Target, a type II toxin-antitoxin system RelE/ParE family toxin from a Thermoproteota archaeon: MNERPKFKLFATESFLKDLERVPKEVKRRIKQRIQEIREDPFREERVREYKNVFKTRIGDYRLAYRVEEDSIILIIVEKRGKIYEELKRRLKGH

Starting binder, a nanobody (VHH): QVQLVETGGGLVQPGGSLRLSCTASGFIDDDSWMTWYRQAPGKQRELVAVIWGAGGSTNYTDSVRGRFTISRDNTKNMVYLQMNSLKPEDTAVYYCNVDDDDSWGQGTQVTVSS

Folding the sequences together gives this model.
Amino acid sequence: MNERPKFKLFATESFLKDLERVPKEVKRRIKQRIQEIREDPFREERVREYKNVFKTRIGDYRLAYRVEEDSIILIIVEKRGKIYEELKRRLKGH
Amino acid sequence: QVQLVETGGGLVQPGGSLRLSCTASGFIDDDSWMTWYRQAPGKQRELVAVIWGAGGSTNYTDSVRGRFTISRDNTKNMVYLQMNSLKPEDTAVYYCNVDDDDSWGQGTQVTVSS
Repeated sequence: MNERPKFKLFATESFLKDLERVPKEVKRRIKQRIQEIREDPFREERVREYKNVFKTRIGDYRLAYRVEEDSIILIIVEKRGKIYEELKRRLKGH
Repeated sequence: QVQLVETGGGLVQPGGSLRLSCTASGFIDDDSWMTWYRQAPGKQRELVAVIWGAGGSTNYTDSVRGRFTISRDNTKNMVYLQMNSLKPEDTAVYYCNVDDDDSWGQGTQVTVSS
């Protein structure tokens, strides 16, 4: 059992829409990666353009999230060729 | 191994309401996502609503937004779908699911007919 409290997990409405379009076998891997991220959200690669935003690879897909206090907010999961433009759109005005 | 039991379906008039329940027999993490799907005769199963983890983030397909509410009771491994302002096109068998797994329950029939 982890000695520190686990981060709370949230998802944006847009992330939930992304998940609908992801193949089923990739969804299982996404679940596993989210569990790993929850244990140490700062281990992943930083997206330097945005405060406390991180990204990770899941096969051909990329997942990005933000860490706020004791929470992880899932922002996007998308194929690698599309993620940066879409991430920019979703974080505009945040 | 999660077993899923859907209840609460029935015959209702247009404009009526129903509350569906989904009981999961197994442990469901607070990082699981729970979904309701529906399937009308001759059609593919379609997503209706999703609720994420302990934080309770939700999303709905456009045709039910504002009329249906998904909710979760973490202490009882229960997921609910409150369906208001029901329409004939909502007629279907409704299924719940955990993490979009291949395991499905029997579903519960909702029929909206005058």

The site on the target spans helices and strands. It includes the hydrophobic residues L9, F10, A11, L16, L19, I34 and L74, the basic residues K17, K24, K27, K31 and R38, and the acidic residues E13 and E20. Residues are numbered sequentially along each chain, without an antibody numbering scheme.

All structures here are predictions, and each effect is calculated from the modelled interface rather than measured. Every step is made on the template, the best design so far, and compared with it.

## Step 1: D31K

D31K, in CDR1, leaves predicted affinity about the same. Binder D31 forms a salt bridge and a backbone hydrogen bond with target K31, whereas the new lysine rests against target Q35. The pose shifts, and the binder loses links from D30 to target R38, S32 to target K31 and W52 to target F15. In exchange, binder S57 and N59 gain hydrogen bonds to the target backbone at L9 and A11, and binder L47 reaches target L16. The gains may offset the losses. The template is unchanged.

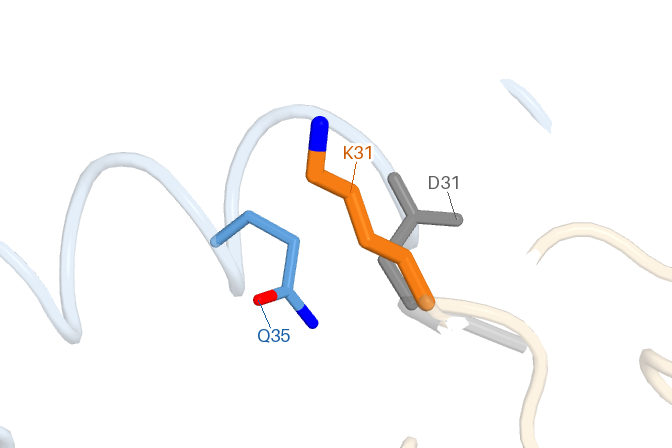
D31K near target Q35, with the old binder laid onto the new pose; in close-ups the old side chain is gray, the new one orange and target residues blue. The close-ups each come from a single predicted structure, whose polar contacts are dashed; only those that persist from model to model count as bonds in the text.

## Step 2: D99Y

With D99Y in CDR3, computed binding goes down. Binder D99 lies against target K31 and forms a salt bridge with it. The tyrosine variant cannot be placed with confidence, so its contacts are unknown. Exchanging a compact carboxylate for a bulky neutral ring probably costs a useful charge pair. D99 stays.

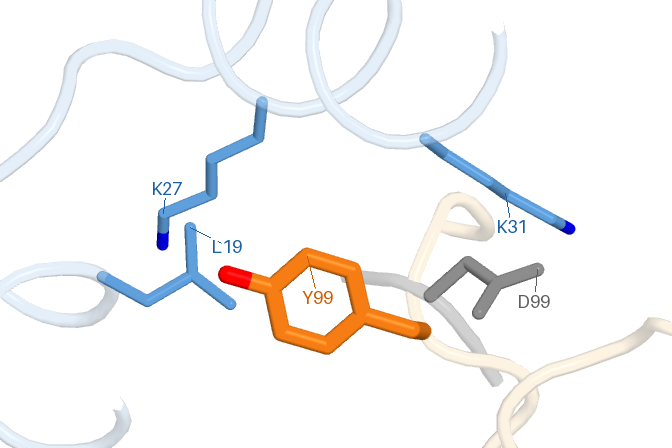
D99Y with target L19, K27 and K31.

## Step 3: D31V

D31V is expected to enhance affinity. In place of the aspartate's polar bonds to target K31, the valine packs against target L9, K31, I34 and Q35. This CDR1 position is within reach of nonpolar surface, which a small branched hydrocarbon seems to use better than either charged residue does. Target K31 also still has binder D99 as an acidic partner. The variant becomes the template.

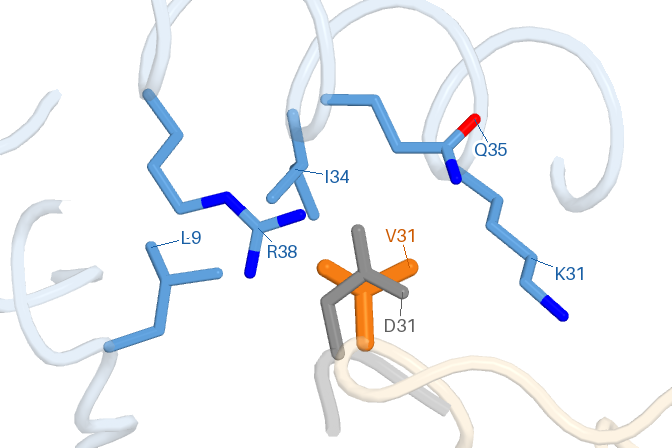
D31V among target L9, K31, I34, Q35 and R38.

## Step 4: D29G/D99E

D29G/D99E is strongly disfavored by the calculation. In the template, D29 of CDR1 pairs with target K31 and hydrogen-bonds to target Q35, while D99 of CDR3 pairs with the same lysine. The variant has no reliable pose. Glycine removes a carboxylate and may loosen the loop, and glutamate keeps its charge but extends it by one carbon. Either could be responsible, and neither is kept.

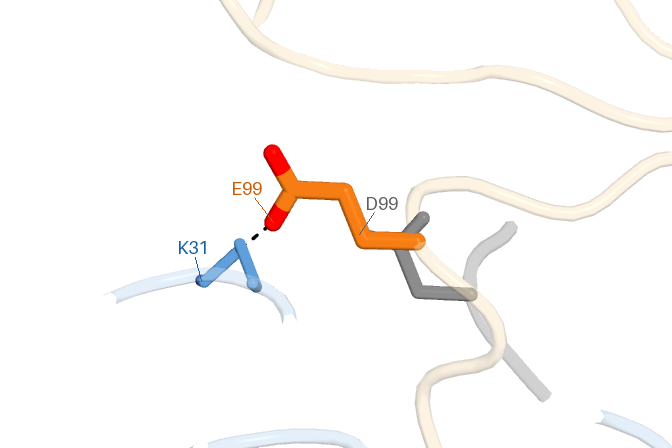
D99E beside target K31.

## Step 5: W52F

Predicted affinity increases greatly with W52F in CDR2. The tryptophan contacts target A11, F15, L16, I34 and L74. Phenylalanine retains all of these except F15 and adds the strand residues L9 and F10. The smaller, wholly nonpolar ring appears to fit this hydrophobic patch better than the broad indole does. F52 joins V31 in the template.

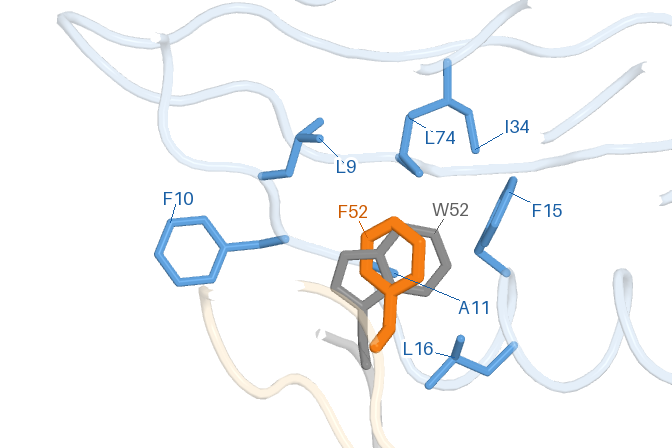
W52F with target L9, F10, A11, F15, L16, I34 and L74.

## Step 6: D29M/S57K

D29M/S57K comes out far behind in the prediction. The substitutions remove the polar bonds from D29 in CDR1 to target K31 and Q35, along with the CDR2 serine that sits against target A11 and hydrogen-bonds to its backbone. No dependable pose emerges. Methionine cannot form a salt bridge, and lysine may be too long to lie so near the strand, but their effects cannot be separated. Both are discarded.

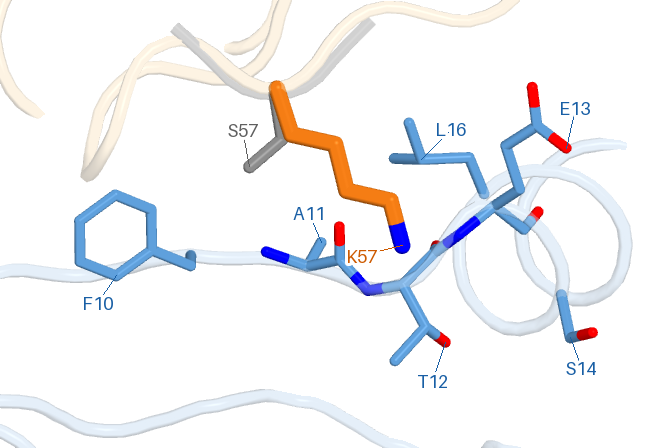
S57K laid onto the earlier design's pose, with target F10, A11, T12, E13, S14 and L16.

## Step 7: F52H/D102N

For F52H/D102N, computed binding drops sharply. Binder F52 occupies the hydrophobic patch, and D102 of CDR3 forms a salt bridge with target K24. The variant's placement is too uncertain to read contacts from. Histidine would bring polar nitrogens into nonpolar surroundings, while asparagine removes a negative charge, so both are plausible causes. The template stands.

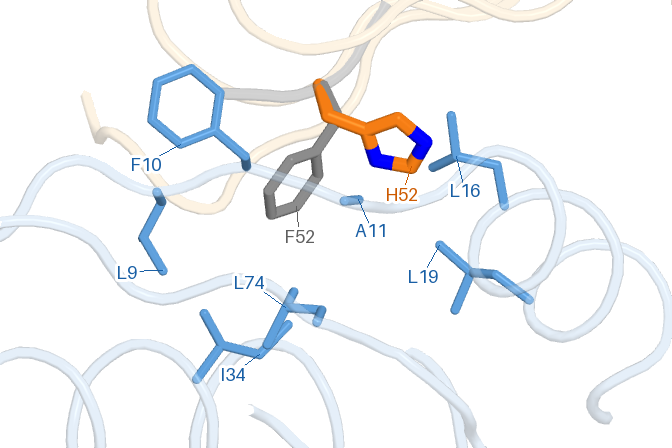
F52H laid onto the earlier design's pose, with target L9, F10, A11, L16, L19, I34 and L74.

## Step 8: S57Y

S57Y in CDR2 is expected to reduce affinity substantially. The serine's packing and hydrogen bond at target A11 give way to a tyrosine contact with target F10, and binder F52 loses its own contact with F10. The large ring seems to sacrifice a backbone anchor while disturbing its neighbour's packing. S57 is retained.

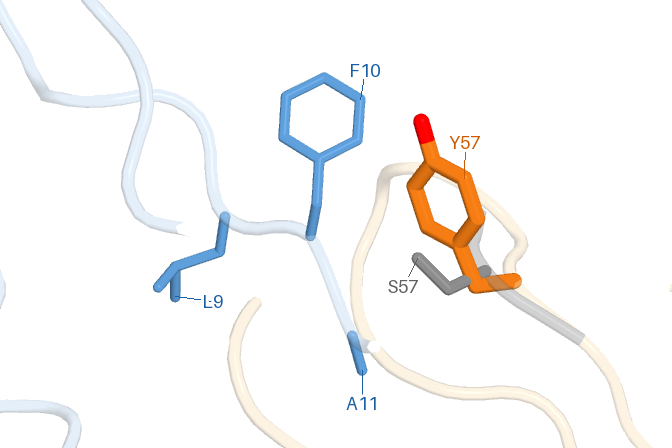
S57Y with target L9, F10 and A11.

## Step 9: S57A

Predicted affinity decreases with S57A, though less than with tyrosine. Alanine still touches target A11, but the hydrogen bond to that residue's backbone is gone. Since the two side chains differ only by a hydroxyl, this suggests that small size alone is insufficient and that the bond itself contributes. The template keeps serine.

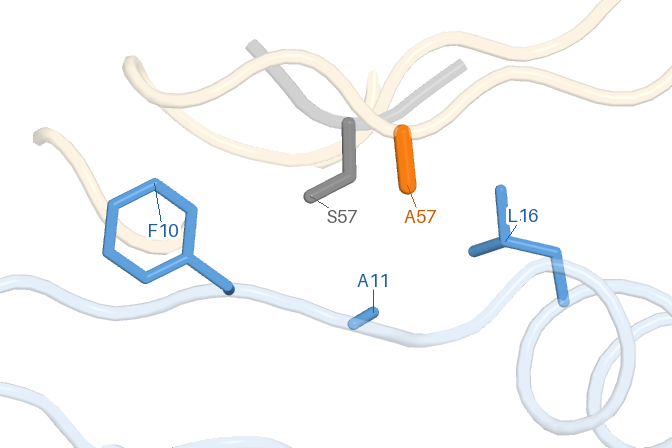
S57A with target F10, A11 and L16.

## Step 10: S32W

The calculation heavily disfavors S32W in CDR1. Serine hydrogen-bonds to target K31, whereas tryptophan only grazes it, and binder D102 stops packing against target K24. The indole finds no surface to compensate for the lost bond, and its bulk may unsettle the surrounding loops. It is not carried forward.

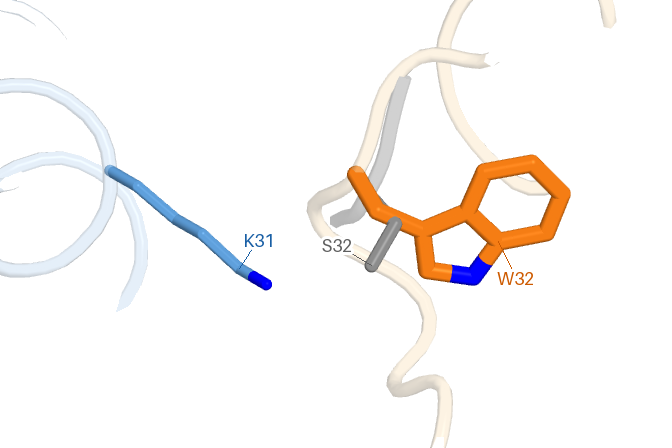
S32W beside target K31.

## Step 11: F52W/D100M

F52W/D100M lowers computed binding by a wide margin. The restored CDR2 tryptophan reaches only target I34 and L74. In CDR3, methionine packs against target L19, E20 and K27 but gives up the aspartate's salt bridge to K27.

Elsewhere, binder A54 and G55 engage target L9 and binder D101 pairs with target K24, while S57 and N59 lose their packing on target A11 and L16, respectively. The result agrees with step 5 in favoring phenylalanine, but the share due to D100M is unknown. Neither substitution is adopted.

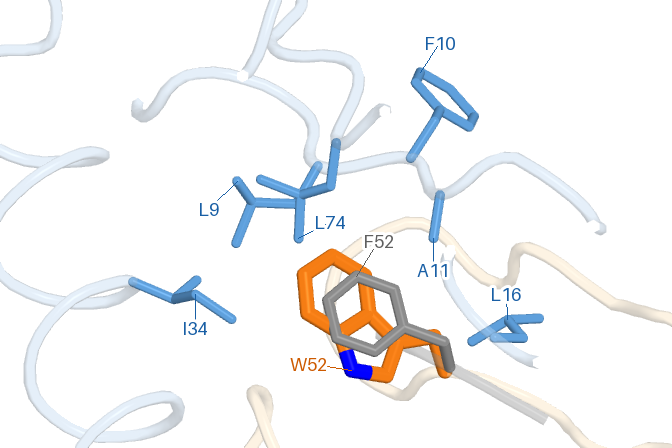
F52W with target L9, F10, A11, L16, I34 and L74.

## Step 12: S32D/A54D

S32D/A54D comes out ahead in the prediction. At CDR1 position 32, the hydrogen bond to target K31 becomes a salt bridge. In CDR2, A54 has no stable target contact, and its replacement only brushes target L9. Binder D29 leaves target K31 and Q35 to pair with target R38, and binder F52 loses contact with target L16.

The added negative charge may suit this basic face, or the rearranged pairing may help, but neither substitution can be credited alone. Both enter the template.

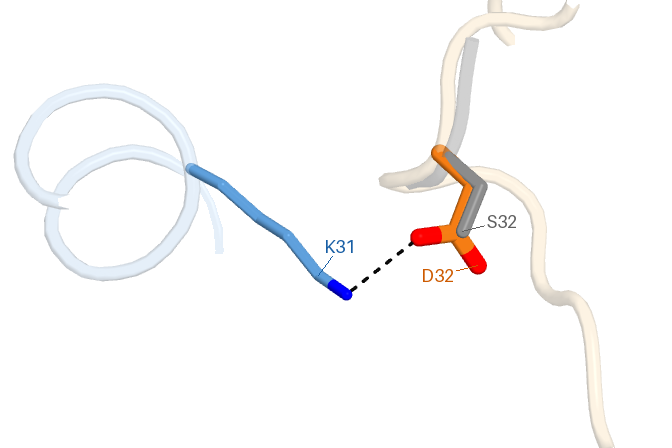
S32D beside target K31.

## Step 13: T58S

T58S has no appreciable effect on computed binding. Threonine and serine at this CDR2 position both make only marginal contact with target E13 and L16, so the missing methyl group probably has little to do at the interface. The template keeps T58.

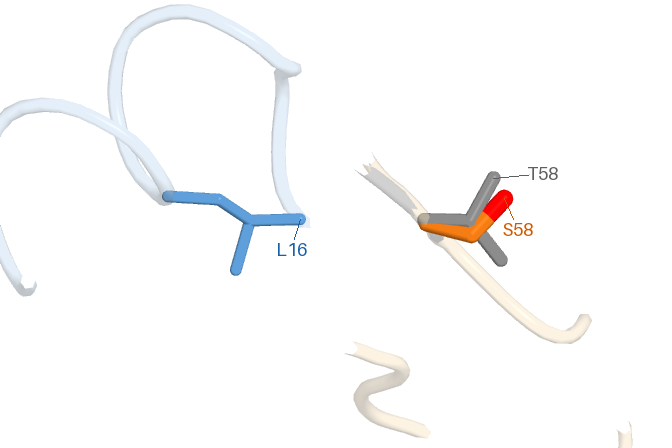
T58S near target L16.

## Step 14: D32P

With D32P, predicted affinity falls steeply. Proline packs against target K31 and I34 in place of the salt bridge to K31. Binder V31 loses target L9 and Q35, and binder D29 loses target R38. New contacts from binder D30, W33 and F52 to target K6, I30 and F15, respectively, evidently do not compensate. Proline restricts the backbone and offers no polar side chain, so it likely reshapes CDR1 unfavorably. D32 stays.

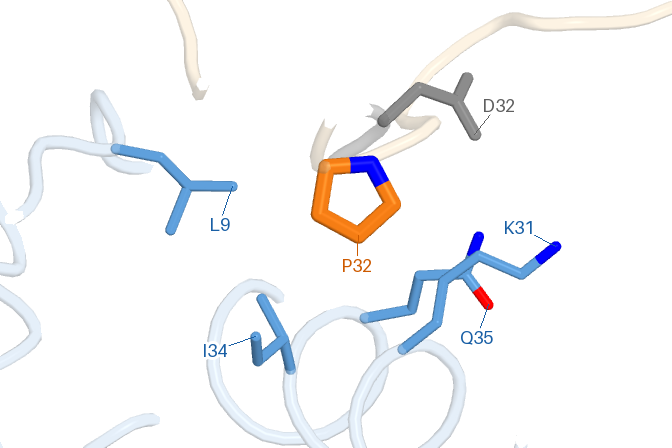
D32P with target L9, K31, I34 and Q35.

## Step 15: D32N

D32N comes out level with the template in the prediction. Asparagine makes only faint contact with target K31 where aspartate forms a salt bridge, and binder N59 loses its packing on target E13. That salt bridge therefore seems dispensable, which cautions against attributing the gain in step 12 to it. A small polar residue may be enough here. The template remains as it is.

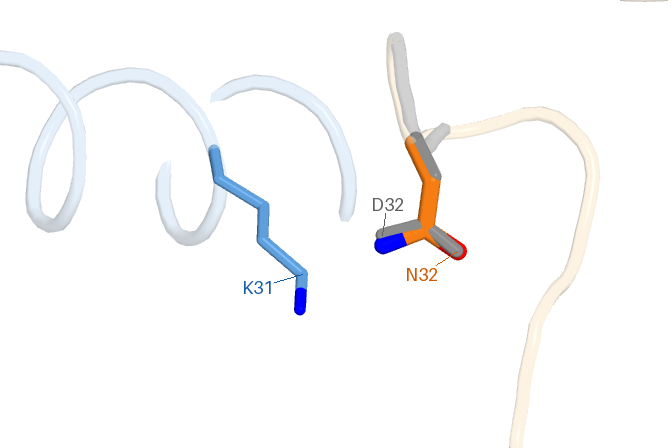
D32N beside target K31.

## Step 16: W33Y

W33Y in CDR1 is expected to reduce affinity markedly. Tryptophan spans target L19, K27 and K31, while tyrosine retains only L19, and binder F52 loses target I34. The wider indole probably covers the hydrocarbon stems of the lysines in a way that a single ring cannot. W33 is kept.

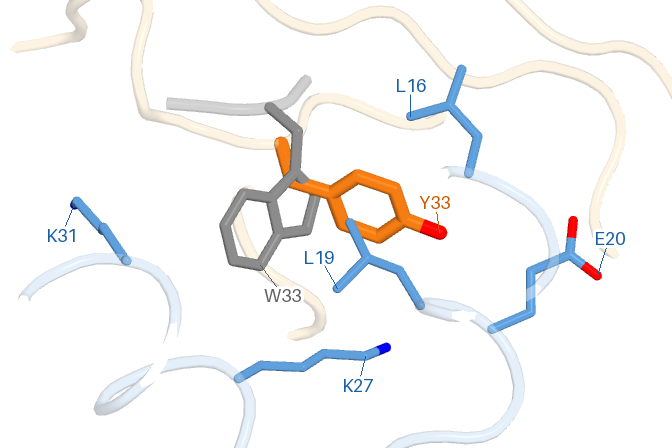
W33Y with target L16, L19, E20, K27 and K31.

## The resulting design

The best design overall is the template from step 12, carrying D31V/S32D/W52F/A54D. Its modelled interface is confident, and its predicted affinity is far above that of the start.

Final sequence: QVQLVETGGGLVQPGGSLRLSCTASGFIDDVDWMTWYRQAPGKQRELVAVIFGDGGSTNYTDSVRGRFTISRDNTKNMVYLQMNSLKPEDTAVYYCNVDDDDSWGQGTQVTVSS

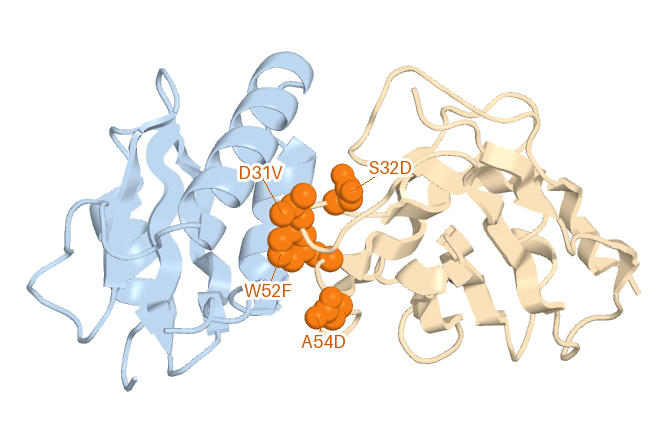
The whole final complex, with the target pale blue, the binder pale orange and side chains that differ from the start as orange spheres.

## What this target wants from a binder

The predictions favor a hydrophobic centre with carefully sized side chains. Binder F52 covers target L9, F10, A11, I34 and L74, with V31 packing nearby on target L9, I34 and Q35. Tryptophan does less well at position 52, yet is preferred over tyrosine at position 33, where it spans target L19, K27 and K31.

Small polar residues are favored beside this centre. Binder position 57 does best with serine, which bonds to the backbone of target A11. Position 32 accepts aspartate or asparagine about equally.

Acidic binder residues meet the target's basic side chains: D29 and D30 pair with R38, D32 and D99 with K31, D100 with K27, and D102 with K24. Their value varies. The calculation supports keeping D99, while the charges at 31 and 32 are replaceable. D29, D100 and D102 change only in double substitutions, so their individual importance remains open, and D30 is untested.

The predictions argue against tyrosine at binder positions 33, 57 and 99, tryptophan or proline at 32, and removal of the hydroxyl at 57.